The target is phosphoenolpyruvate guanylyltransferase from Actinomycetota, possibly a single domain of the enzyme. Its site is a largely helical surface with adjoining loops, where hydrophobic and charged side chains lie close together. The binder is a nanobody.

Target sequence: MEVVAAVPVRQAISPKSRLAAVLSPRTRRLLSLEMAARVVGAIEEAGARPLVLAADRVVMEWACEKGWEGIRDRAPSLNAAAAGAVAEATRRKAGWMIVHADLPLLTPADLRGSMAAVGSGNWVLAPSSDGGTPLIGGSGDPHFGFAYGEGSFHRHLARLRRRSPRVVFRPGLALDLDRPSDLAAALSHPRGRWLADWVSEVDKTQCAGVEKSKLP

Starting nanobody: QVQLQESGGGLVQAGGSLRLSCAASGNIFSSFNVGWYRQAPGKEREFVAGITSRGSTKYADSVKGRFTISRDNAKNTVYLQMNSLKPEDTAVYYCAVLAISNWDSLSNVDYWGQGTQVTVSS

Computed backbone of the complex, before any changes:
Amino acid sequence: MEVVAAVPVRQAISPKSRLAAVLSPRTRRLLSLEMAARVVGAIEEAGARPLVLAADRVVMEWACEKGWEGIRDRAPSLNAAAAGAVAEATRRKAGWMIVHADLPLLTPADLRGSMAAVGSGNWVLAPSSDGGTPLIGGSGDPHFGFAYGEGSFHRHLARLRRRSPRVVFRPGLALDLDRPSDLAAALSHPRGRWLADWVSEVDKTQCAGVEKSKLP
Amino acid sequence: QVQLQESGGGLVQAGGSLRLSCAASGNIFSSFNVGWYRQAPGKEREFVAGITSRGSTKYADSVKGRFTISRDNAKNTVYLQMNSLKPEDTAVYYCAVLAISNWDSLSNVDYWGQGTQVTVSS
Repeated sequence: MEVVAAVPVRQAISPKSRLAAVLSPRTRRLLSLEMAARVVGAIEEAGARPLVLAADRVVMEWACEKGWEGIRDRAPSLNAAAAGAVAEATRRKAGWMIVHADLPLLTPADLRGSMAAVGSGNWVLAPSSDGGTPLIGGSGDPHFGFAYGEGSFHRHLARLRRRSPRVVFRPGLALDLDRPSDLAAALSHPRGRWLADWVSEVDKTQCAGVEKSKLP
Repeated sequence: QVQLQESGGGLVQAGGSLRLSCAASGNIFSSFNVGWYRQAPGKEREFVAGITSRGSTKYADSVKGRFTISRDNAKNTVYLQMNSLKPEDTAVYYCAVLAISNWDSLSNVDYWGQGTQVTVSS
């Protein structure tokens, strides 16, 4: 079964992000797009079909320029966006995965087991270290009720209990980039060293748990 | 933070050549579009040449056939080869990074370099 991997791409910084304390608005914007590009690239290299859920026209144009398929996501929530992606995958008679865009450590190898499981008709999900759901996938249920938000991994696992879902633990799925401590953790990981090009020496020091900076 | 460093400007006689370079920290050029813009005294900043992350190029009509933009991914550097220079090419030249290749809208530029002076004498 073909697998469609939907990637919701939103504003450069999440509403809860503390990265504004250590990164300029321009750096946050470009970094978000770079992480999204790395996630979409990992999906392609792993052999799934990426689908960019574009929150605005800028993201839609960006996906088009990269040569990726995008759809305009006007949904009021991540739950609704994910449901729309599932409906689209169902229309294509494909399995689906919803993969977060802000996974700085993701590699194609982190996705291959989940893709194979979904392609064989199984349900999968992965936790992040903060209790979110950076990856969830399945097939044949266009009305699955998504429950994104704080603690969402537990809620999704509970909703999937009767489907015997495969819980996946991968380094590239464990860390979302949302706050300065996440940036520090990613920078100290071999897979996250590419982030060094995006921060200064002062910013790296601030990311190691220092007080909120008044720097621009 | 992302920083852009231009080099290669200077004084040159009409008909001469210069090669501008723009280097960025890390490999960010492979992921984004890069443009060269220029600003002559008393004039607005204008598009000169651009290269997309996928390698497509665009040139302003005034420089087409004389200027060539290129990229060296190994050095994370973008070049502007300027041939057959004219006094009208005298300006400060700026390197720019864009997420989207809407070259004519200055508001779409995400980062500007500090600029390098090019002076073409008669």

Every structure here is predicted, and each verdict on binding is computed from the modelled interface, not measured. Numbering runs sequentially along each chain and follows no antibody scheme. Each candidate makes one or two replacements in the parent sequence, meaning the best nanobody so far, and is compared with it.

Phe32→Trp + Ser101→Lys underperforms the starting nanobody in silico by a wide margin. In CDR1, Phe32 rests against target Leu30, Glu34 and Trp198, while Ser101 in CDR3 hydrogen-bonds to target Glu65 through both backbone and side chain. The candidate has no reliable pose. The indole may be too large, or lysine may be unable to reproduce serine's short-range bonding, but the two effects cannot be separated.

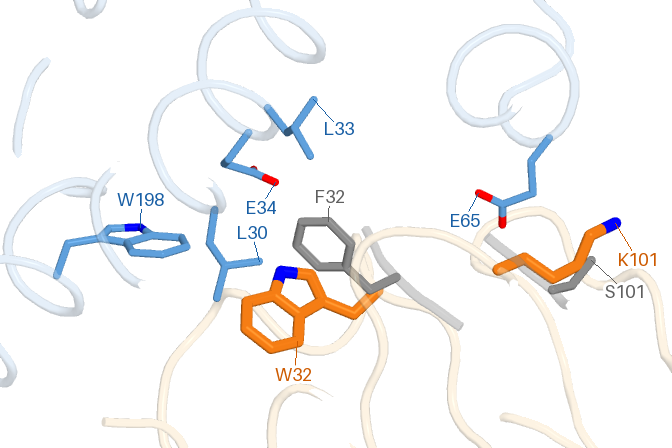
Phe32→Trp + Ser101→Lys, with old side chains in gray, new ones in orange, and target Leu30, Leu33, Glu34, Glu65 and Trp198 in blue. In every panel, a dashed line is a polar contact in that particular model; a bond that most other predictions lack is treated as absent in the text.

Asn27→Leu also falls far below the parent sequence. This CDR1 asparagine only grazes target Asp197, yet with leucine the nanobody cannot be placed with confidence. So faint a contact does not explain the loss, and a role for asparagine in shaping the loop is one possibility.

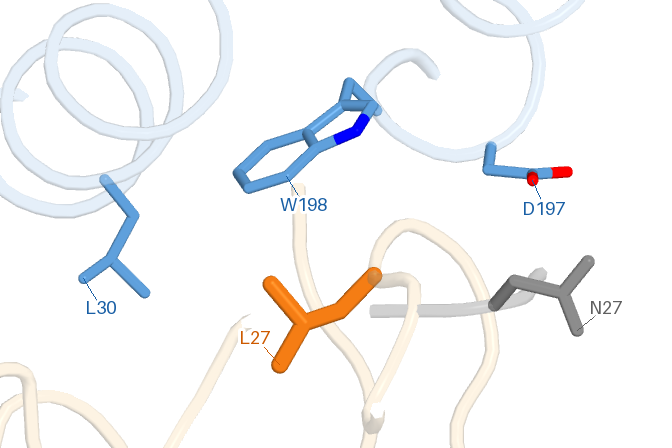
Asn27→Leu, laid onto the earlier design's pose, near target Leu30, Asp197 and Trp198.

Ala99→Val + Asp110→Glu, both in CDR3, outperforms in silico and becomes the parent sequence. Where Ala99 scarcely reaches the target, valine sits against target Leu33, Val58 and Trp62. Glu110 keeps the salt bridge to target Arg29 and the contact with Leu30, but gives up a backbone hydrogen bond to Arg26. Elsewhere, binder Gln1 and Val2 gain backbone hydrogen bonds, while binder Tyr111 lets go of target Thr27 and Leu30. Better filling of the hydrophobic patch is a plausible cause, though neither replacement is tested alone.

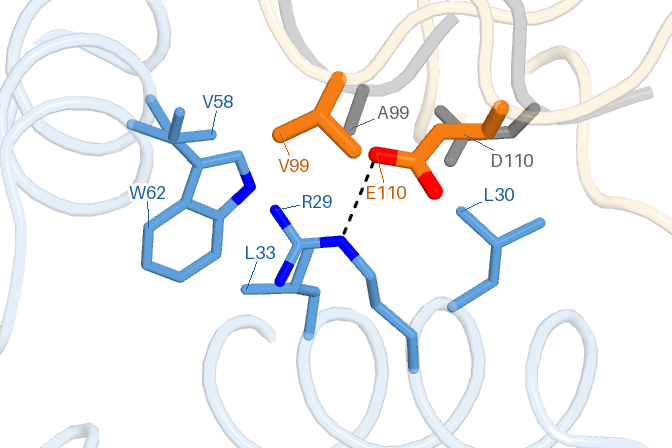
Ala99→Val + Asp110→Glu among target Arg29, Leu30, Leu33, Val58 and Trp62.

With Arg54→Ser + Ile100→Gly, the candidate underperforms heavily. Arg54 in CDR2 lies along target Lys66 and hydrogen-bonds to its backbone, whereas serine makes no lasting contact. Ile100 in CDR3 covers target Glu61 and Trp62, whereas glycine merely brushes Glu61. The pose shifts, and hydrogen bonds from binder Asn33 and the Ser101 backbone to target Glu65 disappear. Removing so much side chain probably leaves this side of the interface unsupported.

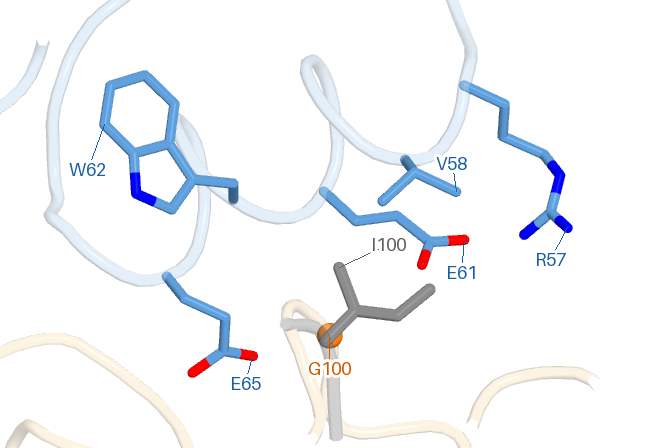
Ile100→Gly beside target Arg57, Val58, Glu61, Trp62 and Glu65.

Gly26→Glu + Tyr111→Arg does far worse in silico than the parent sequence. Gly26 in CDR1 is just within reach of target Asp197, and Tyr111 in CDR3 leans on target Arg26. No dependable pose emerges for the candidate. Each replacement would bring a charge close to a like charge, so repulsion at either position is a reasonable guess, as is the loss of glycine's backbone freedom.

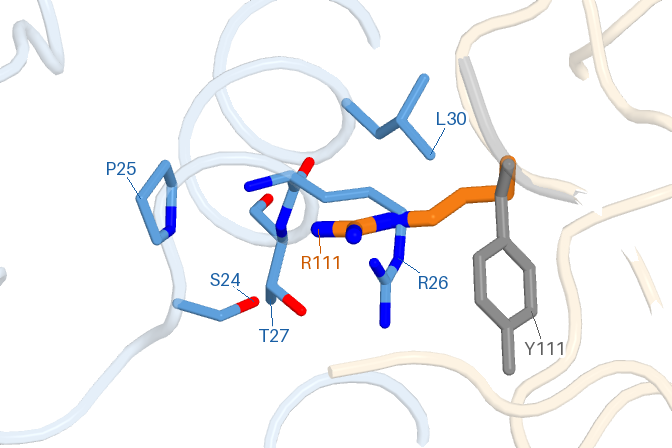
Tyr111→Arg, superimposed on the earlier design's pose, near target Ser24, Arg26, Thr27 and Leu30.

Ser31→Ala + Tyr111→Phe underperforms sharply. Each replacement removes a hydroxyl, and the resulting pose is uncertain. In the parent sequence, Ser31 of CDR1 hydrogen-bonds to target Glu34 and, through its backbone, to Lys66, while binder Tyr111 simply rests on target Arg26. Alanine cannot make the side-chain bond to Glu34, which makes it the likelier culprit, although the pairing leaves this unproven.

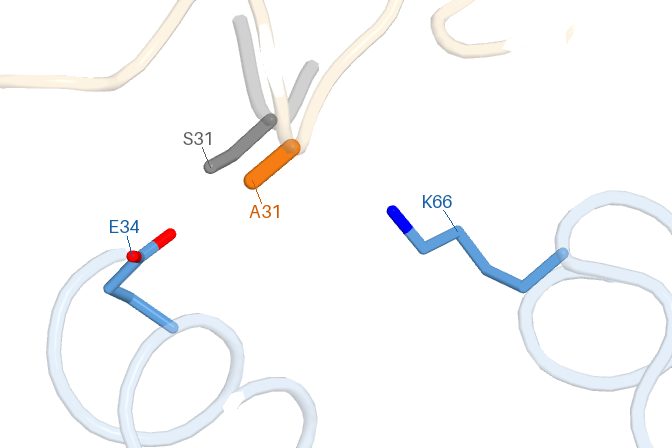
Ser31→Ala with target Glu34 and Lys66.

Glu110→Leu underperforms in silico and is not kept. Leucine still lies against target Arg29 and Leu30, but it cannot form glutamate's salt bridge with Arg29. A backbone hydrogen bond between binder Gln1 and target Trp198 also goes, while binder Ile100 gains contact with target Glu65. As a single replacement, this suggests that the charge pair supplies something that nonpolar contact does not.

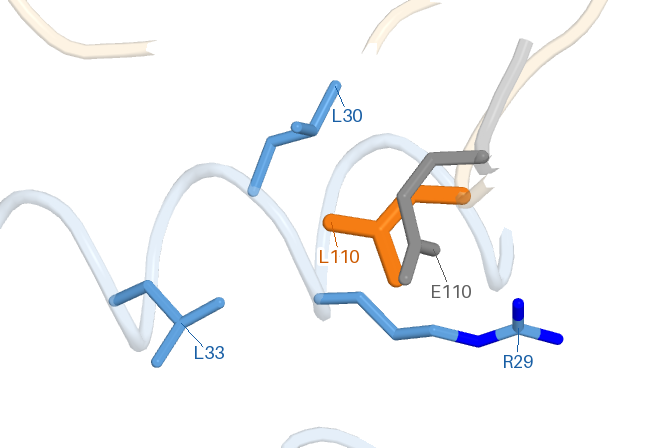
Glu110→Leu next to target Arg29, Leu30 and Leu33.

Ser31→Thr comes out about level with the parent sequence, which stays as it is. Threonine preserves the hydrogen bond to target Glu34 and adds packing against that residue. The backbone bond to target Lys66 is lost, as are the contacts of binder Phe32 with target Trp198 and binder Val99 with target Val58. Gains and losses appear to cancel in this setting.

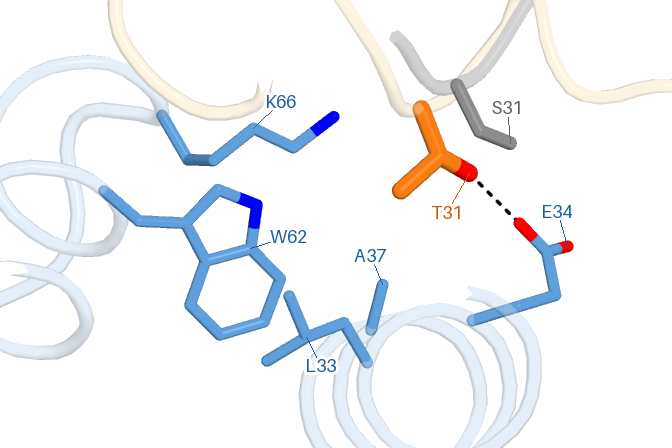
Ser31→Thr amid target Leu33, Glu34, Ala37, Trp62 and Lys66.

For Ser31→Glu + Asn33→Ser, the computed result is a steep decline. These CDR1 residues hydrogen-bond to target Glu34 and Glu65, respectively, and without them the model finds no trustworthy placement. Glutamate at binder position 31 would face another carboxylate, and serine at 33 may be too short to reach its partner. Either could account for the outcome.

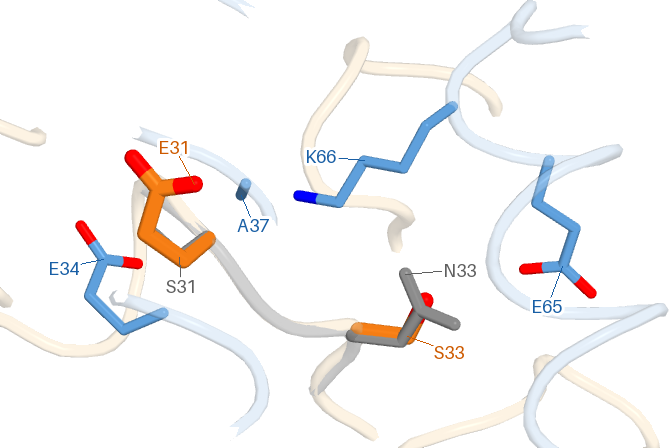
Ser31→Glu + Asn33→Ser, laid onto the earlier design's pose, with target Glu34, Ala37, Glu65 and Lys66.

Tyr111→Ala outperforms the parent sequence in silico and is carried forward. Alanine still touches target Arg26, so that contact needs no ring. New packing appears elsewhere, with binder Val2, Gln3 and Val97 meeting target Thr27, Val202 and Leu30, respectively. The tyrosine has already lost its hydrogen bonds to the target in this background, and removing it may let the nanobody's N-terminal stretch settle closer.

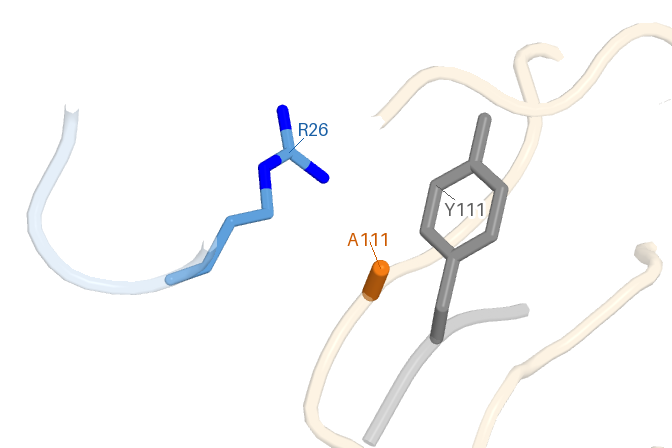
Tyr111→Ala beside target Arg26.

Arg54→Ser + Ile100→Leu underperforms the new parent sequence. Serine again forfeits arginine's hold on target Lys66, while leucine keeps isoleucine's contacts with target Glu61 and Trp62 and extends to Glu65. Binder Asn27 gains a hydrogen bond to target Trp198, and binder Gln3 leaves target Val202. The setback is milder than when glycine accompanies the same serine, which hints that bulk at position 100 matters, although the parent sequences differ.

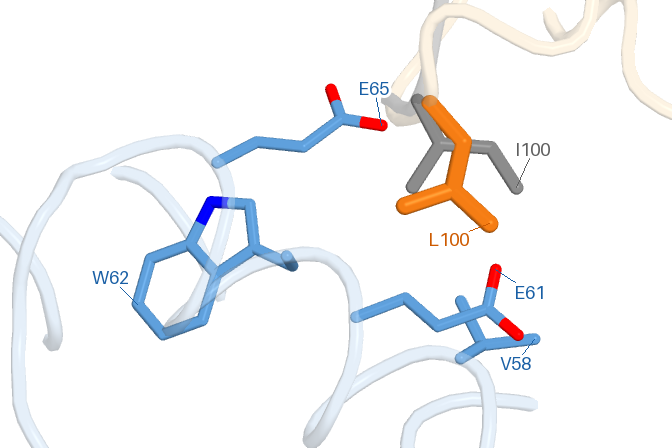
Ile100→Leu against target Val58, Glu61, Trp62 and Glu65.

Ser31→Thr + Val99→Leu outperforms in silico, and both replacements enter the parent sequence. Leu99 spans target Leu33, Val58 and Trp62, whereas valine in this background misses Val58. Thr31 retains the bond to target Glu34, moves its backbone hydrogen bond from Lys66 to Trp62, and rests against that tryptophan. Binder Phe32 likewise trades target Trp198 for Trp62. Binder Arg54 loses its hydrogen bond to target Lys66, and binder Val97 its contact with target Leu30, but the closer gathering around Trp62 seems to outweigh this.

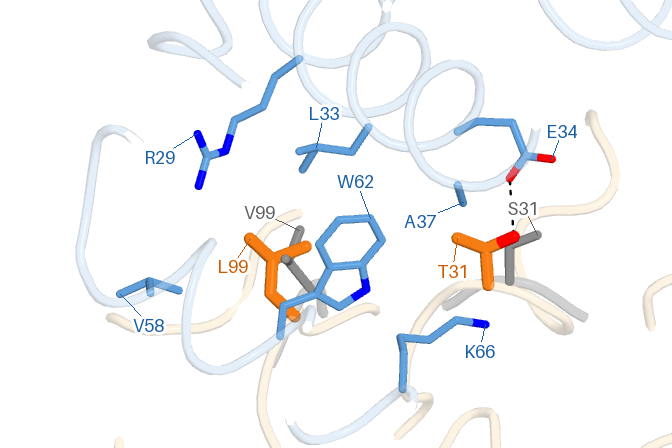
Ser31→Thr + Val99→Leu with target residues including Leu33, Glu34, Val58, Trp62 and Lys66.

Phe32→Tyr underperforms by a large margin. Phenylalanine now nestles among target Leu30, Leu33 and Trp62. Tyrosine keeps only Leu30, adding a hydrogen bond to its backbone, and binder Thr31 loses its backbone bond to target Trp62 while gaining packing on Glu34. The hydroxyl apparently draws the ring away from its hydrophobic neighbours, a cost the new bond does not repay.

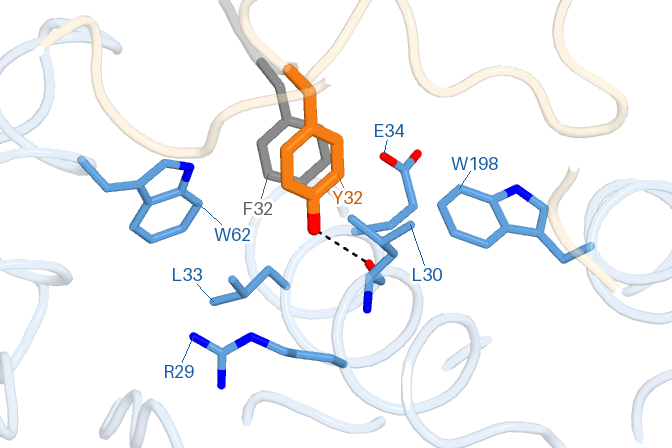
Phe32→Tyr among target Arg29, Leu30, Leu33, Glu34, Trp62 and Trp198.

Ile100→Thr + Glu110→Pro lands far behind the parent sequence in silico. Ile100 reaches across target Val58, Glu61, Trp62 and Glu65, while the smaller, polar threonine meets only Glu61. Proline stays on target Leu30 but abandons Arg29 and the salt bridge. Binder Thr31 also loses its backbone bond to target Trp62, and binder Phe32 and Leu99 no longer pack there. The damage thus seems to spread into the core, though its source could be either replacement.

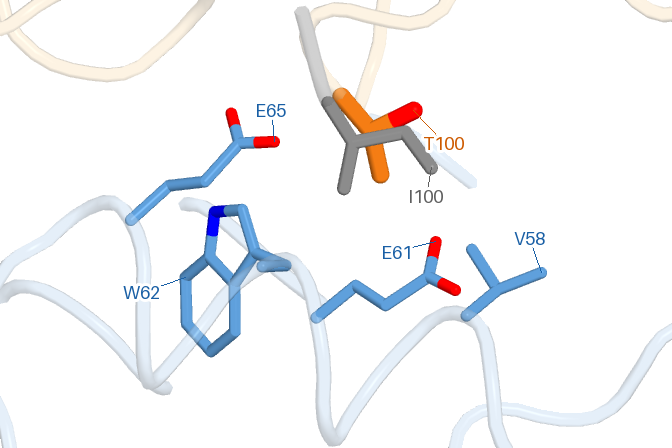
Ile100→Thr facing target Val58, Glu61, Trp62 and Glu65.

Ala111→Leu makes essentially no difference, so alanine is retained. Both side chains touch target Arg26. Binder Glu110 gains a backbone hydrogen bond to that arginine, while binder Val2 slips off target Leu30. The position appears to accept aliphatic residues of different sizes, so alanine's advantage over tyrosine is probably more than a matter of smallness.

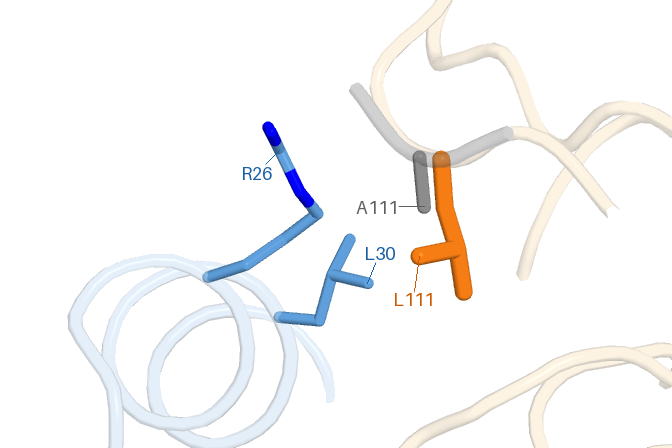
Ala111→Leu near target Arg26 and Leu30.

Thr31→Ser, which restores the starting residue, underperforms severely in silico. Serine still hydrogen-bonds to target Glu34, but the packing and backbone bond with Trp62 vanish, and binder Ile100 parts from target Val58. Serine and threonine are about equal in the earlier background with Val99 and Tyr111, so the value of threonine's methyl group depends on context. It plausibly works together with binder Leu99, which contacts the same tryptophan.

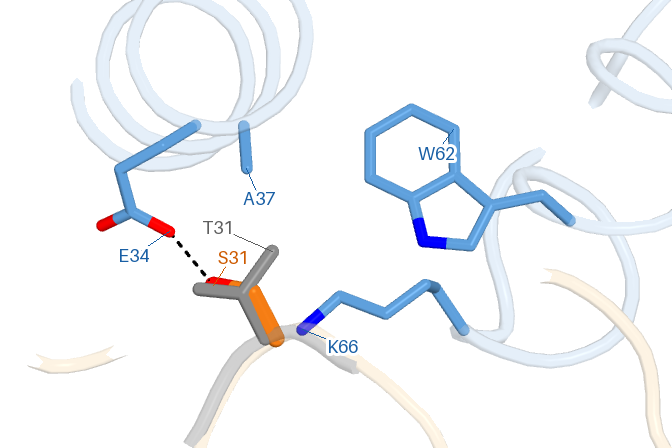
Thr31→Ser with target Glu34, Ala37, Trp62 and Lys66.

Ser30→Asp + Phe32→Leu greatly underperforms the parent sequence. The backbone of Ser30 in CDR1 hydrogen-bonds to target Lys66, and binder Phe32 bridges target Leu30, Leu33 and Trp62. The candidate's pose is too uncertain to show what replaces these contacts. Leucine may fill the ring's space poorly, or aspartate may disturb the loop. Any attraction to the nearby lysine is evidently not enough to compensate.

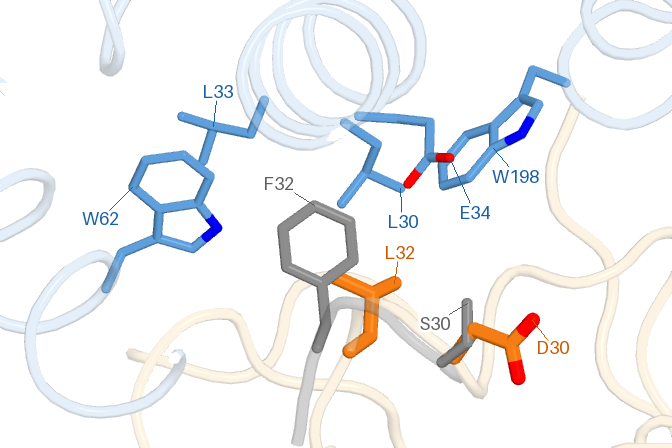
Ser30→Asp + Phe32→Leu alongside target Leu30, Leu33, Glu34, Trp62 and Trp198.

Asn27→Trp gives a much poorer result in silico and is discarded. Asparagine skims target Glu34 and Trp198. Tryptophan also approaches target Arg38, Trp194 and Asp197 but engages none of them firmly, and binder Ile100 loses target Val58. These small changes hardly explain so large a drop. Since leucine also does badly here, the loop may tolerate bulky hydrophobic residues poorly at this position.

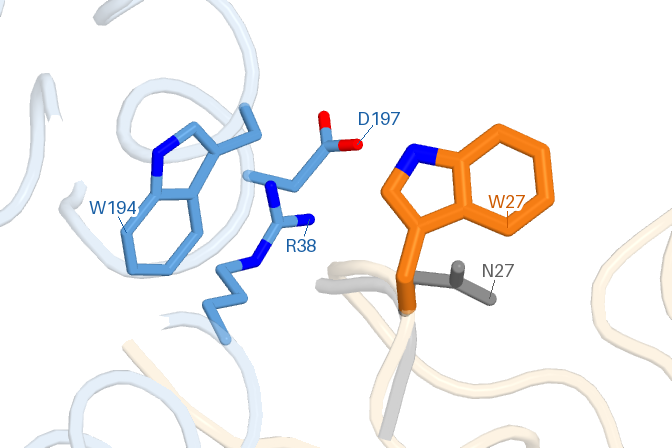
Asn27→Trp near target Arg38, Trp194 and Asp197.

The best design overall carries Ser31→Thr + Ala99→Leu + Asp110→Glu + Tyr111→Ala. It far outperforms the starting nanobody in silico, and its interface is predicted with confidence.

Final nanobody: QVQLQESGGGLVQAGGSLRLSCAASGNIFSTFNVGWYRQAPGKEREFVAGITSRGSTKYADSVKGRFTISRDNAKNTVYLQMNSLKPEDTAVYYCAVLLISNWDSLSNVEAWGQGTQVTVSS

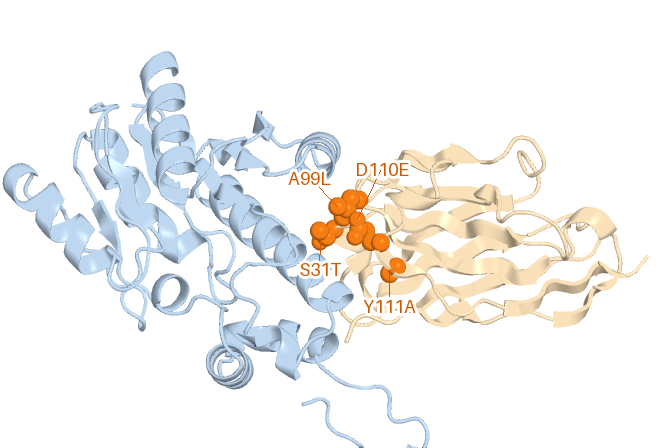
The whole final complex, with the target in pale blue, the binder in pale orange and the side chains that differ from the start as orange spheres.

The predictions favor a binder that closes around target Trp62 and the neighbouring Leu30, Leu33 and Val58. On the binder, that means phenylalanine at 32, sizeable aliphatic residues such as Leu99 and Ile100, and, in their company, threonine at 31, which packs against the tryptophan while hydrogen-bonding to target Glu34.

Around this core, the models favor glutamate at binder position 110 opposite target Arg29, and alanine or leucine at 111 against target Arg26. The best design also keeps binder Asn33 and Ser101 bonded to target Glu65 and binder Arg54 on target Lys66, although these positions are changed only in pairs. Binder Gln1 and Val2 contact the target around Thr27 and Trp198, but their contribution is untested.

The predictions argue against tyrosine at binder position 32, bulky hydrophobic residues at 27, serine at 31 once Leu99 and Ala111 are present, and loss of the charge at 110. Less certainly, because the evidence comes from paired replacements, they also disfavor shrinking residue 100, removing the hydroxyl at 31, and setting like charges opposite target Arg26, Glu34 or Asp197.